# Side-chain swaps in a nanobody against a DUF7352 protein

An isoleucine on a strand of the target, a DUF7352 domain-containing protein from Oceanospirillales, offers the starting nanobody both backbone hydrogen bonds and a hydrophobic surface.

Target sequence: MKTIHKYPLQEGINTLTLKQGFRIVRSEYLLIEKAVYLWIEEPLAVATPECSCQFKVVKTGEPIPENYVYLDTALDTLGPEAYHVYQLPAQEKQYQLSEVLQPPRKINQAALALLRQY

Starting nanobody: QVQLQESGGGLVAAGGSLRLSCAASGNISSFDSMGWYRQAPGKERELVASITRRGIISYADSVKGRFTISRDNAKNTVYLAMASLKPEDTAVYYCAAALPRGGLAYNYGEEDYDYWGQGTQVTVSS

Folding the sequences together gives this model.
């Protein structure tokens, strides 16, 4: 059994913890929220392994590393702004299953550790 | 029916290198993900590396920096270049391929792979 969650994205790099077997359905810029969102289909089963996945939001004309993979473009209907969503290469930390079976506070610590590497 | 055929396995000394190949009987551009799994005796099968059609690459922690996955659509083949081999890399290596699941992107787990090769043995002597 699956469901679709929506996730806000900031400009720049975003790290999401997602259930394995996820599917990215679409992106949209939500005017009221003033942010790009991803709709992601995920398994509902609690025991499903999780991965850490990174996405970058850039505006038109901003530089993009060659190894980033284009996903979609979300348009701001109030102006000509376009927000381009890229997926970063997978890292070894995507296969950490402990976040499913442990207190939520470890998830925050893992995310902070990843950010310190940049 | 698609068939996957691995080759390039064998016996190699620790610190050595091997290059595994996986030839597909169908057009590999029709698969969204291809990858290598391995199973050592008495252990569960584990992901080694995978590559999607759009170029998303994943590696197991134990092989990062030593192994490189690549795909050659013209030769209908996926490769695993293995360097700095360790005795712990001794296993049967399997090629696997997954059909598209739709959407902008899909995260393939082991259960999502539709086709599997018969495996090739890699033995790393100490």
């Amino acid at each position: 059994m699956k469901t679709i969650h929506k996730y806000p994205l900031q400009e720049g790099i975003n790290t999401l913890t997602l259930k394995q077997g996820f599917r990215i359905v679409r992106s949209e810029y939500l005017l009221i929220e003033k942010a790009v969102y991803l709709w992601i289909e995920e398994p509902l089963a609690v025991a499903t392994p999780e991965c850490s996945c990174q996405f970058k939001v850039v505006k038109t004309g901003e530089p993009i590393p060659e190894n980033y993979v284009y996903l979609d473009t979300a348009l701001d209907t109030l102006g000509p702004e376009a927000y381009h969503v890229y997926q970063l290469p997978a890292q070894e930390k995507q296969y950490q299953l402990s976040e499913v079976l442990q207190p939520p506070r470890k998830i925050n610590q893992a995310a902070l550790a990843l950010l310190r590497q940049y | 029916q698609v068939q996957l055929q691995e080759s390039g396995g064998g016996l190699v000394a620790a610190g050595g290198s091997l290059r595994l190949s996986c030839a597909a009987s169908g057009n590999i551009s029709s698969f969204d993900s291809m990858g290598w799994y391995r199973q050592a005796p008495g252990k569960e099968r584990e992901l080694v590396a995978s590559i999607t059609r759009r170029g998303i690459i994943s590696y197991a922690d134990s092989v990062k920096g030593r192994f490189t996955i690549s795909r050659d659509n013209a030769k209908n083949t996926v490769y695993l270049a293995m360097a700095s081999l360790k005795p712990e890399d001794t296993a049967v290596y399997y090629c696997a391929a997954a059909l598209p699941r739709g959407g902008l992107a899909y995260n393939y787990g082991e259960e999502d792979y539709d086709y599997w090769g018969q495996g090739t043995q890699v033995t790393v002597s100490s």

That isoleucine is Ile24, numbering each chain sequentially rather than by an antibody scheme. The binder's CDR3 loop runs along target Gly21 to Ile24, while CDR2 meets target Val69, Gln87 and Ala90. All structures and changes in binding here are predictions, not measurements. Each mutant is built on, and compared with, the best binder so far, called the parent sequence.

## Leu99 to Val and Tyr106 to Trp

Binder Leu99 has no stable contact, while Tyr106 rests against target Gly21 and Arg23. Judge this mutant: does predicted binding drop?

Result: Yes, it drops sharply, and no reliable complex emerges. The larger indole may not fit the tyrosine's place, though either swap could be responsible.

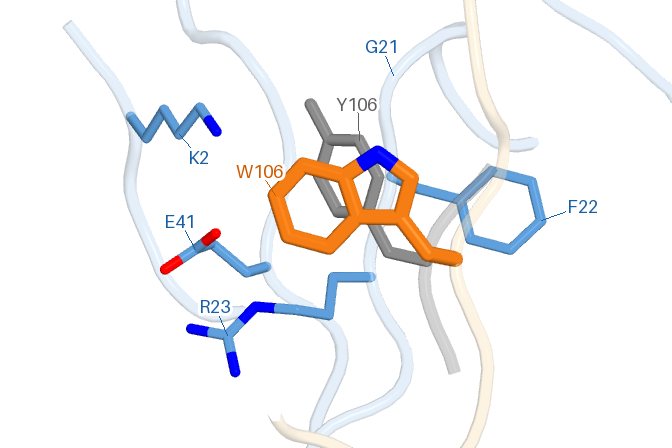
Tyr106 to Trp near target Gly21, Phe22 and Arg23, with the old side chain gray, the new one orange and target residues blue. Each close-up shows one of several predicted models, with close polar atoms joined by dashes; a bond that most other predictions lack is treated as absent in the text.

## Ile56 to Leu and Ala105 to Gly

Binder Ile56 touches target Val69 and Gln87, while Ala105 leans on target Ile24 and pairs with its backbone. What is the verdict?

Result: Beneficial, as predicted, and this becomes the parent sequence. Leu56 keeps the same partners, and Gly105 keeps the backbone bond without the packing, so the alanine methyl seems dispensable. Binder Ile57 loses its backbone bond to target Ala90, and the contacts do not explain the gain.

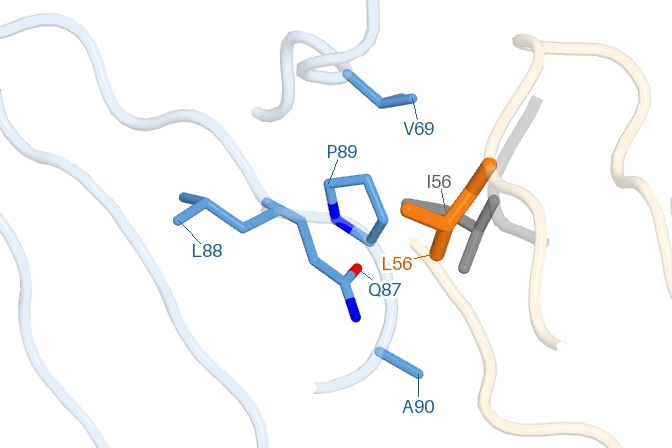
Ile56 to Leu near target Val69, Gln87 and Ala90.

## Ser58 to Gly and Asn107 to Tyr

Binder Ser58 grazes target Ala90. Asn107 hydrogen-bonds to the backbone of target Gly21 and Phe22 and lies against Phe22. What is the predicted effect on binding?

Result: Negative, and strongly so. The binder's placement becomes uncertain. Tyrosine may crowd the paired backbones, or glycine may loosen CDR2.

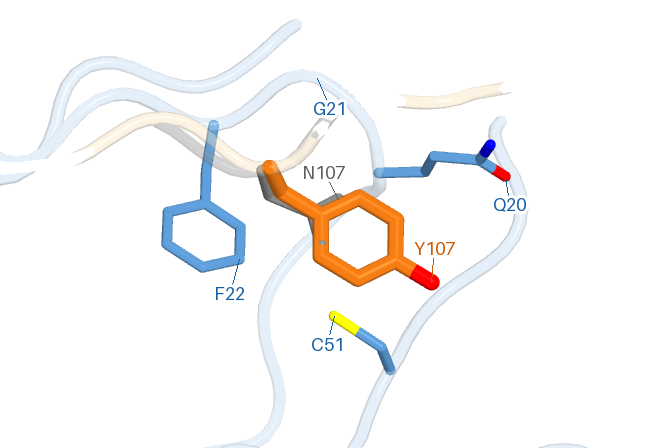
Asn107 to Tyr near target Gln20, Gly21 and Phe22.

## Arg54 to Asn and Leu104 to Phe

Binder Arg54 lies against target Val69 and hydrogen-bonds to the Tyr70 backbone. Binder Leu104 pairs with the backbone of target Ile24 and nestles among Ile24, Val25, Arg26 and Asp72. Do these swaps reduce affinity?

Result: Yes, predicted affinity falls steeply, with no dependable binding arrangement. Asparagine may lack arginine's reach, and a rigid ring may fit the leucine's niche poorly.

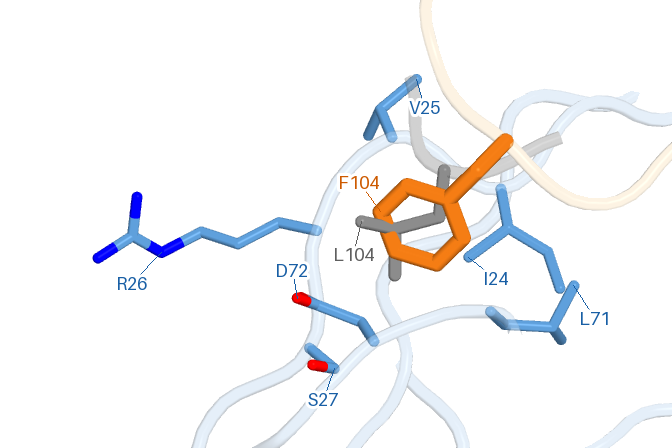
Leu104 to Phe near target Ile24, Val25, Arg26 and Asp72.

## Leu56 to Trp and Leu104 to Tyr

Binder Leu56 covers target Val69 and Gln87, and Leu104 sits against target Ile24 to Arg26 and Asp72. With both turned aromatic, does predicted binding drop?

Result: Yes, it drops a long way, leaving no trustworthy contacts. Either site may be too tight for a large ring.

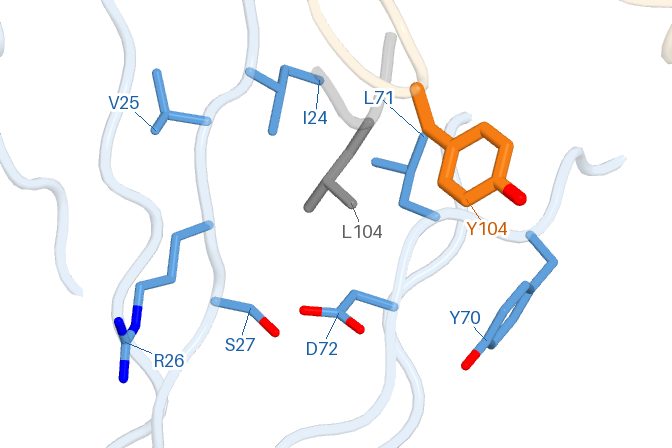
Leu104 to Tyr, laid onto the parent's pose, near target Ile24, Arg26 and Asp72.

## Arg101 to Trp and Gly102 to Ser

Both of these CDR3 residues only brush target Arg23. What is the verdict on swapping them?

Result: Highly detrimental in the prediction, with no convincing complex. Such light contacts explain little, but the glycine may permit a turn that positions the rest of the loop.

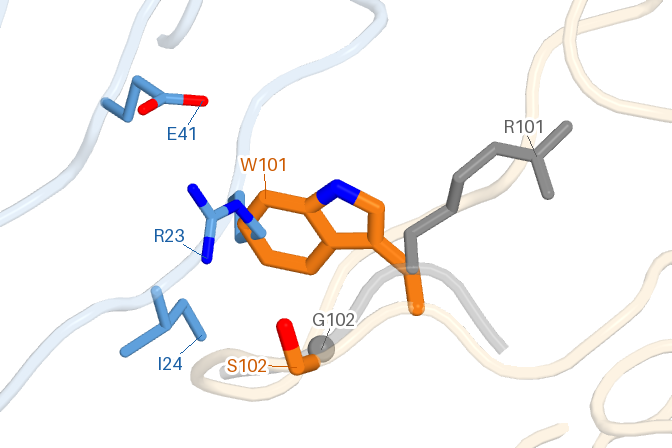
Arg101 to Trp and Gly102 to Ser, laid onto the parent's pose, near target Arg23, Ile24 and Glu41.

## Ile57 to Met and Glu111 to Pro

Binder Ile57 skims target Pro89 and Ala90, and Glu111 in CDR3 just reaches target Gln20. What is the expected effect on binding?

Result: Negative, by a wide margin. The binder finds no clear position. Proline may distort CDR3, or methionine may support the CDR2 strand less well than isoleucine.

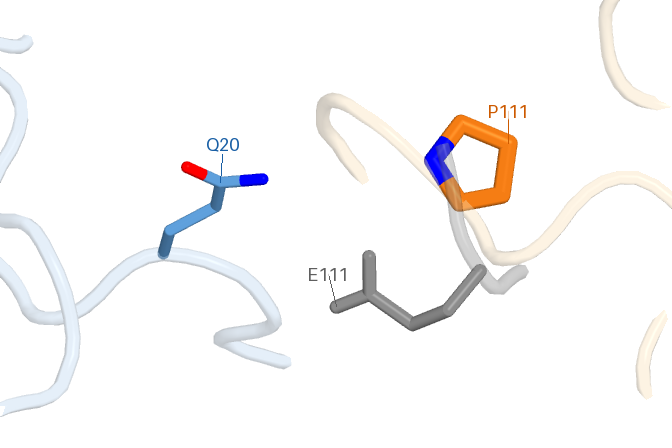
Glu111 to Pro, laid onto the parent's pose, near target Gln20.

## Arg54 to Asp and Leu104 to Asn

Binder Arg54 reaches target Val69 and Tyr70, while Leu104 fills the niche beside target Ile24. Do short polar replacements reduce affinity?

Result: Yes, modelled affinity decreases greatly, and the complex is unresolved. Aspartate cannot donate a hydrogen bond as arginine does, and asparagine, though near leucine in size, probably lacks the hydrophobic surface needed.

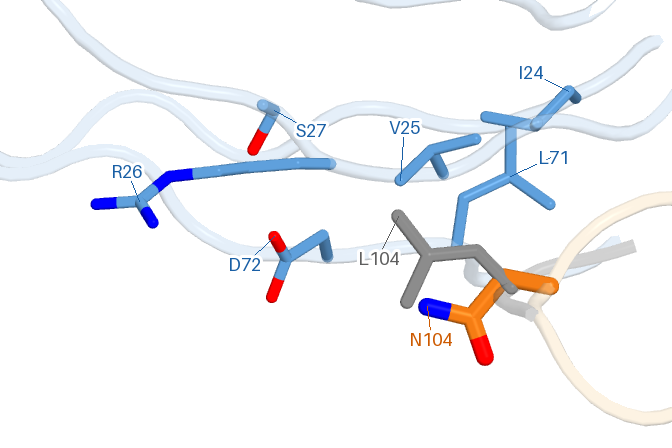
Leu104 to Asn, laid onto the parent's pose, near target Ile24, Val25 and Asp72.

## Leu56 to Gln and Glu111 to Val

Binder Leu56 contacts target Val69 and Gln87, while Glu111 hardly meets target Gln20. Judge this mutant: does computed binding drop?

Result: Yes, it drops heavily, with no credible docked structure. A polar amide may be a poor partner for Val69, although the valine swap could also contribute.

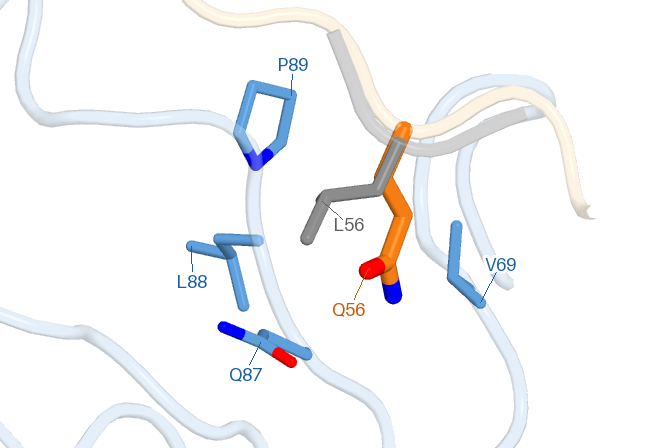
Leu56 to Gln, laid onto the parent's pose, near target Val69 and Gln87.

## Tyr59 to Asn and Asn107 to Gly

Binder Tyr59 in CDR2 makes no lasting contact. Asn107 pairs with the backbone of target Gly21 and Phe22, and its side chain also engages them. What is the verdict?

Result: Beneficial for predicted binding, and both swaps join the parent sequence. Gly107 keeps the backbone pairing, Asn59 gains a backbone bond to target Ala90, and binder Ile57 recovers its own. Better strand pairing in CDR2 may explain the gain, but neither swap can be credited alone.

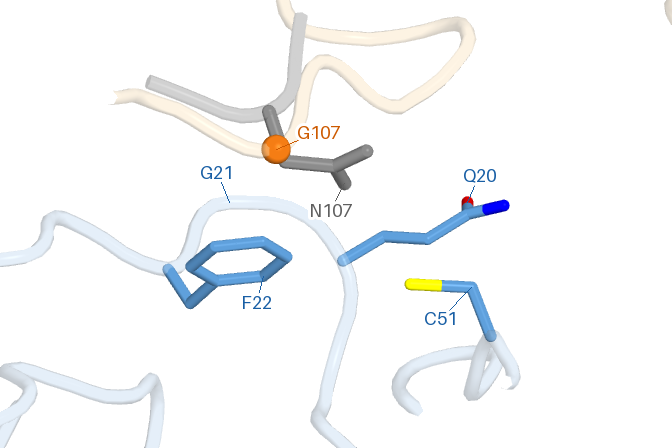
Asn107 to Gly near target Gln20, Gly21 and Phe22.

## Gly102 to Gln and Leu104 to Trp

Binder Gly102 lightly touches target Arg23, and Leu104 tucks against target Ile24 to Arg26 and Asp72. What is the predicted effect?

Result: Negative, severely so, with no well-defined interface. Tryptophan probably overfills the niche, and losing the glycine may strain the loop.

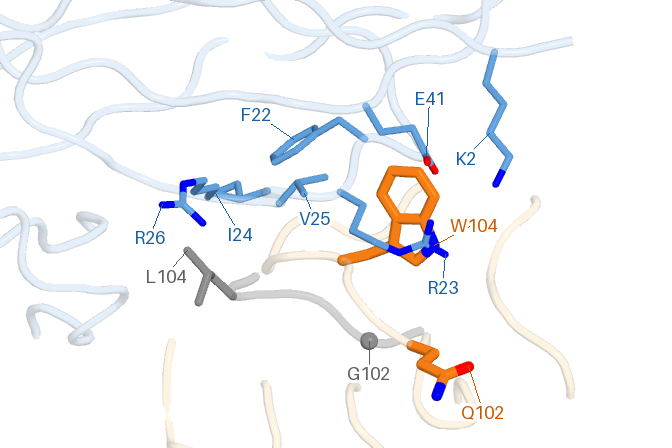
Leu104 to Trp and Gly102 to Gln, laid onto the parent's pose, near target Arg23, Ile24 and Arg26.

## Gly105 to Asp and Asp112 to Trp

Binder Gly105 bonds backbone to backbone with target Ile24, and Asp112, also in CDR3, grazes target Gly21. Do these swaps reduce affinity?

Result: Yes, expected affinity is far lower, and no firm placement appears. A charge beside hydrophobic Ile24 may be costly, or the tryptophan may reshape CDR3.

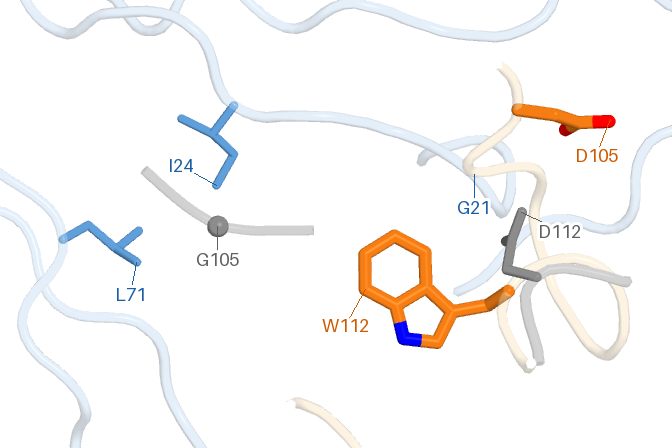
Gly105 to Asp and Asp112 to Trp, laid onto the parent's pose, near target Gly21, Ile24 and Leu71.

## Arg54 to Val and Tyr106 to Glu

Binder Arg54 engages target Val69 and Tyr70. Tyr106 lies across target Gly21 to Arg23 and hydrogen-bonds to the Gly21 backbone. Does predicted binding drop in this mutant?

Result: Yes, it drops steeply, and the contacts become unreliable. Glutamate could in principle attract Arg23, but apparently that cannot offset losing both the ring and the long arginine.

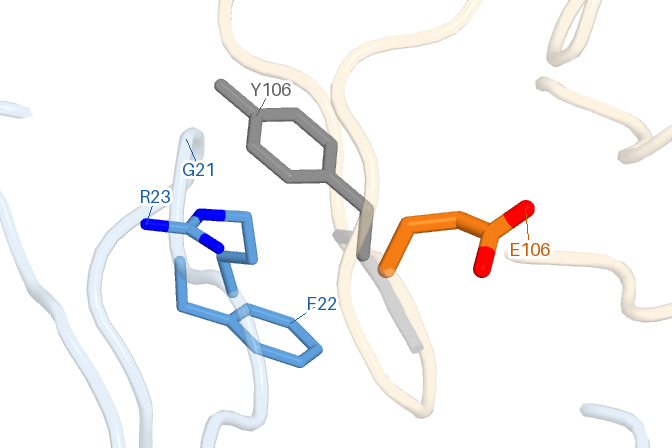
Tyr106 to Glu near target Gly21, Phe22 and Arg23.

## Arg53 to Ser and Glu111 to Thr

In the current parent sequence, neither Arg53 in CDR2 nor Glu111 in CDR3 consistently touches the target. What is the verdict?

Result: Beneficial in the prediction, and the mutant becomes the parent sequence. Neither new residue holds a contact either, so the interface offers no direct explanation. An effect on loop shape is possible.

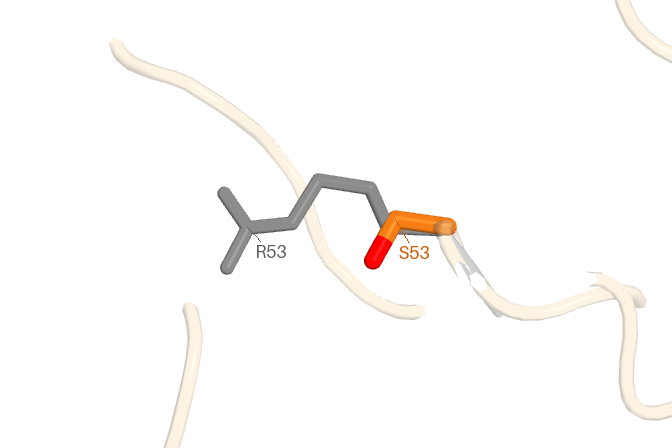
Arg53 to Ser, with no target residue close enough to draw.

## Arg54 to Trp and Ile57 to Thr

Binder Arg54 still meets target Val69 and the Tyr70 backbone, while Ile57 pairs with the backbone of target Ala90. What is the modelled effect on binding?

Result: Negative, and large, with no secure fit to the target. Tryptophan may not reproduce arginine's flexible reach. Threonine could keep the backbone bond, but may pack less well within the binder.

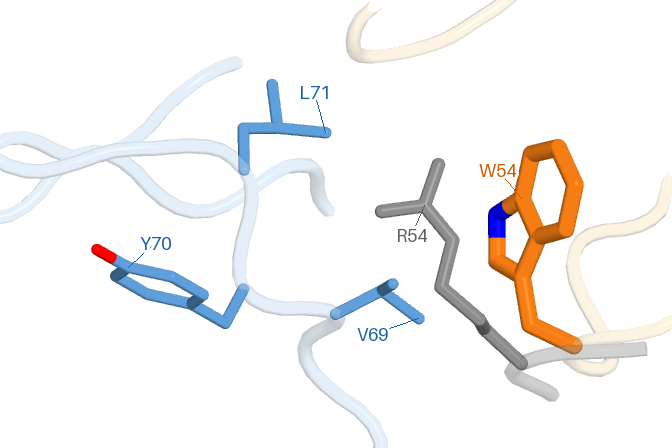
Arg54 to Trp near target Val69, Tyr70 and Leu71.

## The best design

Final sequence: QVQLQESGGGLVAAGGSLRLSCAASGNISSFDSMGWYRQAPGKERELVASITSRGLISNADSVKGRFTISRDNAKNTVYLAMASLKPEDTAVYYCAAALPRGGLGYGYGETDYDYWGQGTQVTVSS

This design carries Arg53 to Ser, Ile56 to Leu, Tyr59 to Asn, Ala105 to Gly, Asn107 to Gly and Glu111 to Thr. It is predicted to bind far better than the start, with a confidently modelled interface.

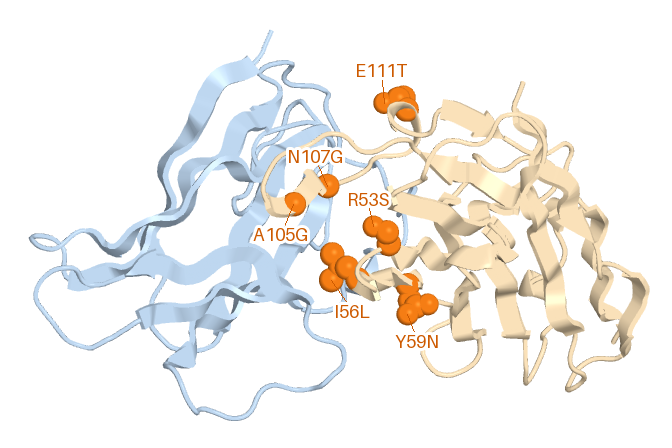
The whole final complex, with the target pale blue, the binder pale orange and side chains that differ from the start as orange spheres.

## What does this target want from a binder?

The predictions favor backbone pairing along two stretches of the target. Binder residues 104, 105 and 107 pair with target Gly21, Phe22 and Ile24, while binder residues 57, 59 and 61 pair with target Ala90 and Glu92. The framework extends this second patch: Leu47 and Lys64 rest on target Glu92 and Gln91 respectively, and Glu46 and Ser62 hydrogen-bond to target Gln94.

In CDR3, the favored side chains are leucine at 104, tyrosine at 106 and the minimal glycine at 105 and 107. In CDR2, they are a long hydrogen-bond donor, arginine, at 54, a medium aliphatic residue at 56 and isoleucine at 57.

The predictions argue against aromatic or polar residues at 56 and 104, charge at 105, bulk at 107, and replacing Arg54, Ile57, Gly102 or Tyr106. Because every mutant carries two swaps, these preferences are inferences, best supported at Arg54 and Leu104, where chemically varied replacements all accompany large predicted losses.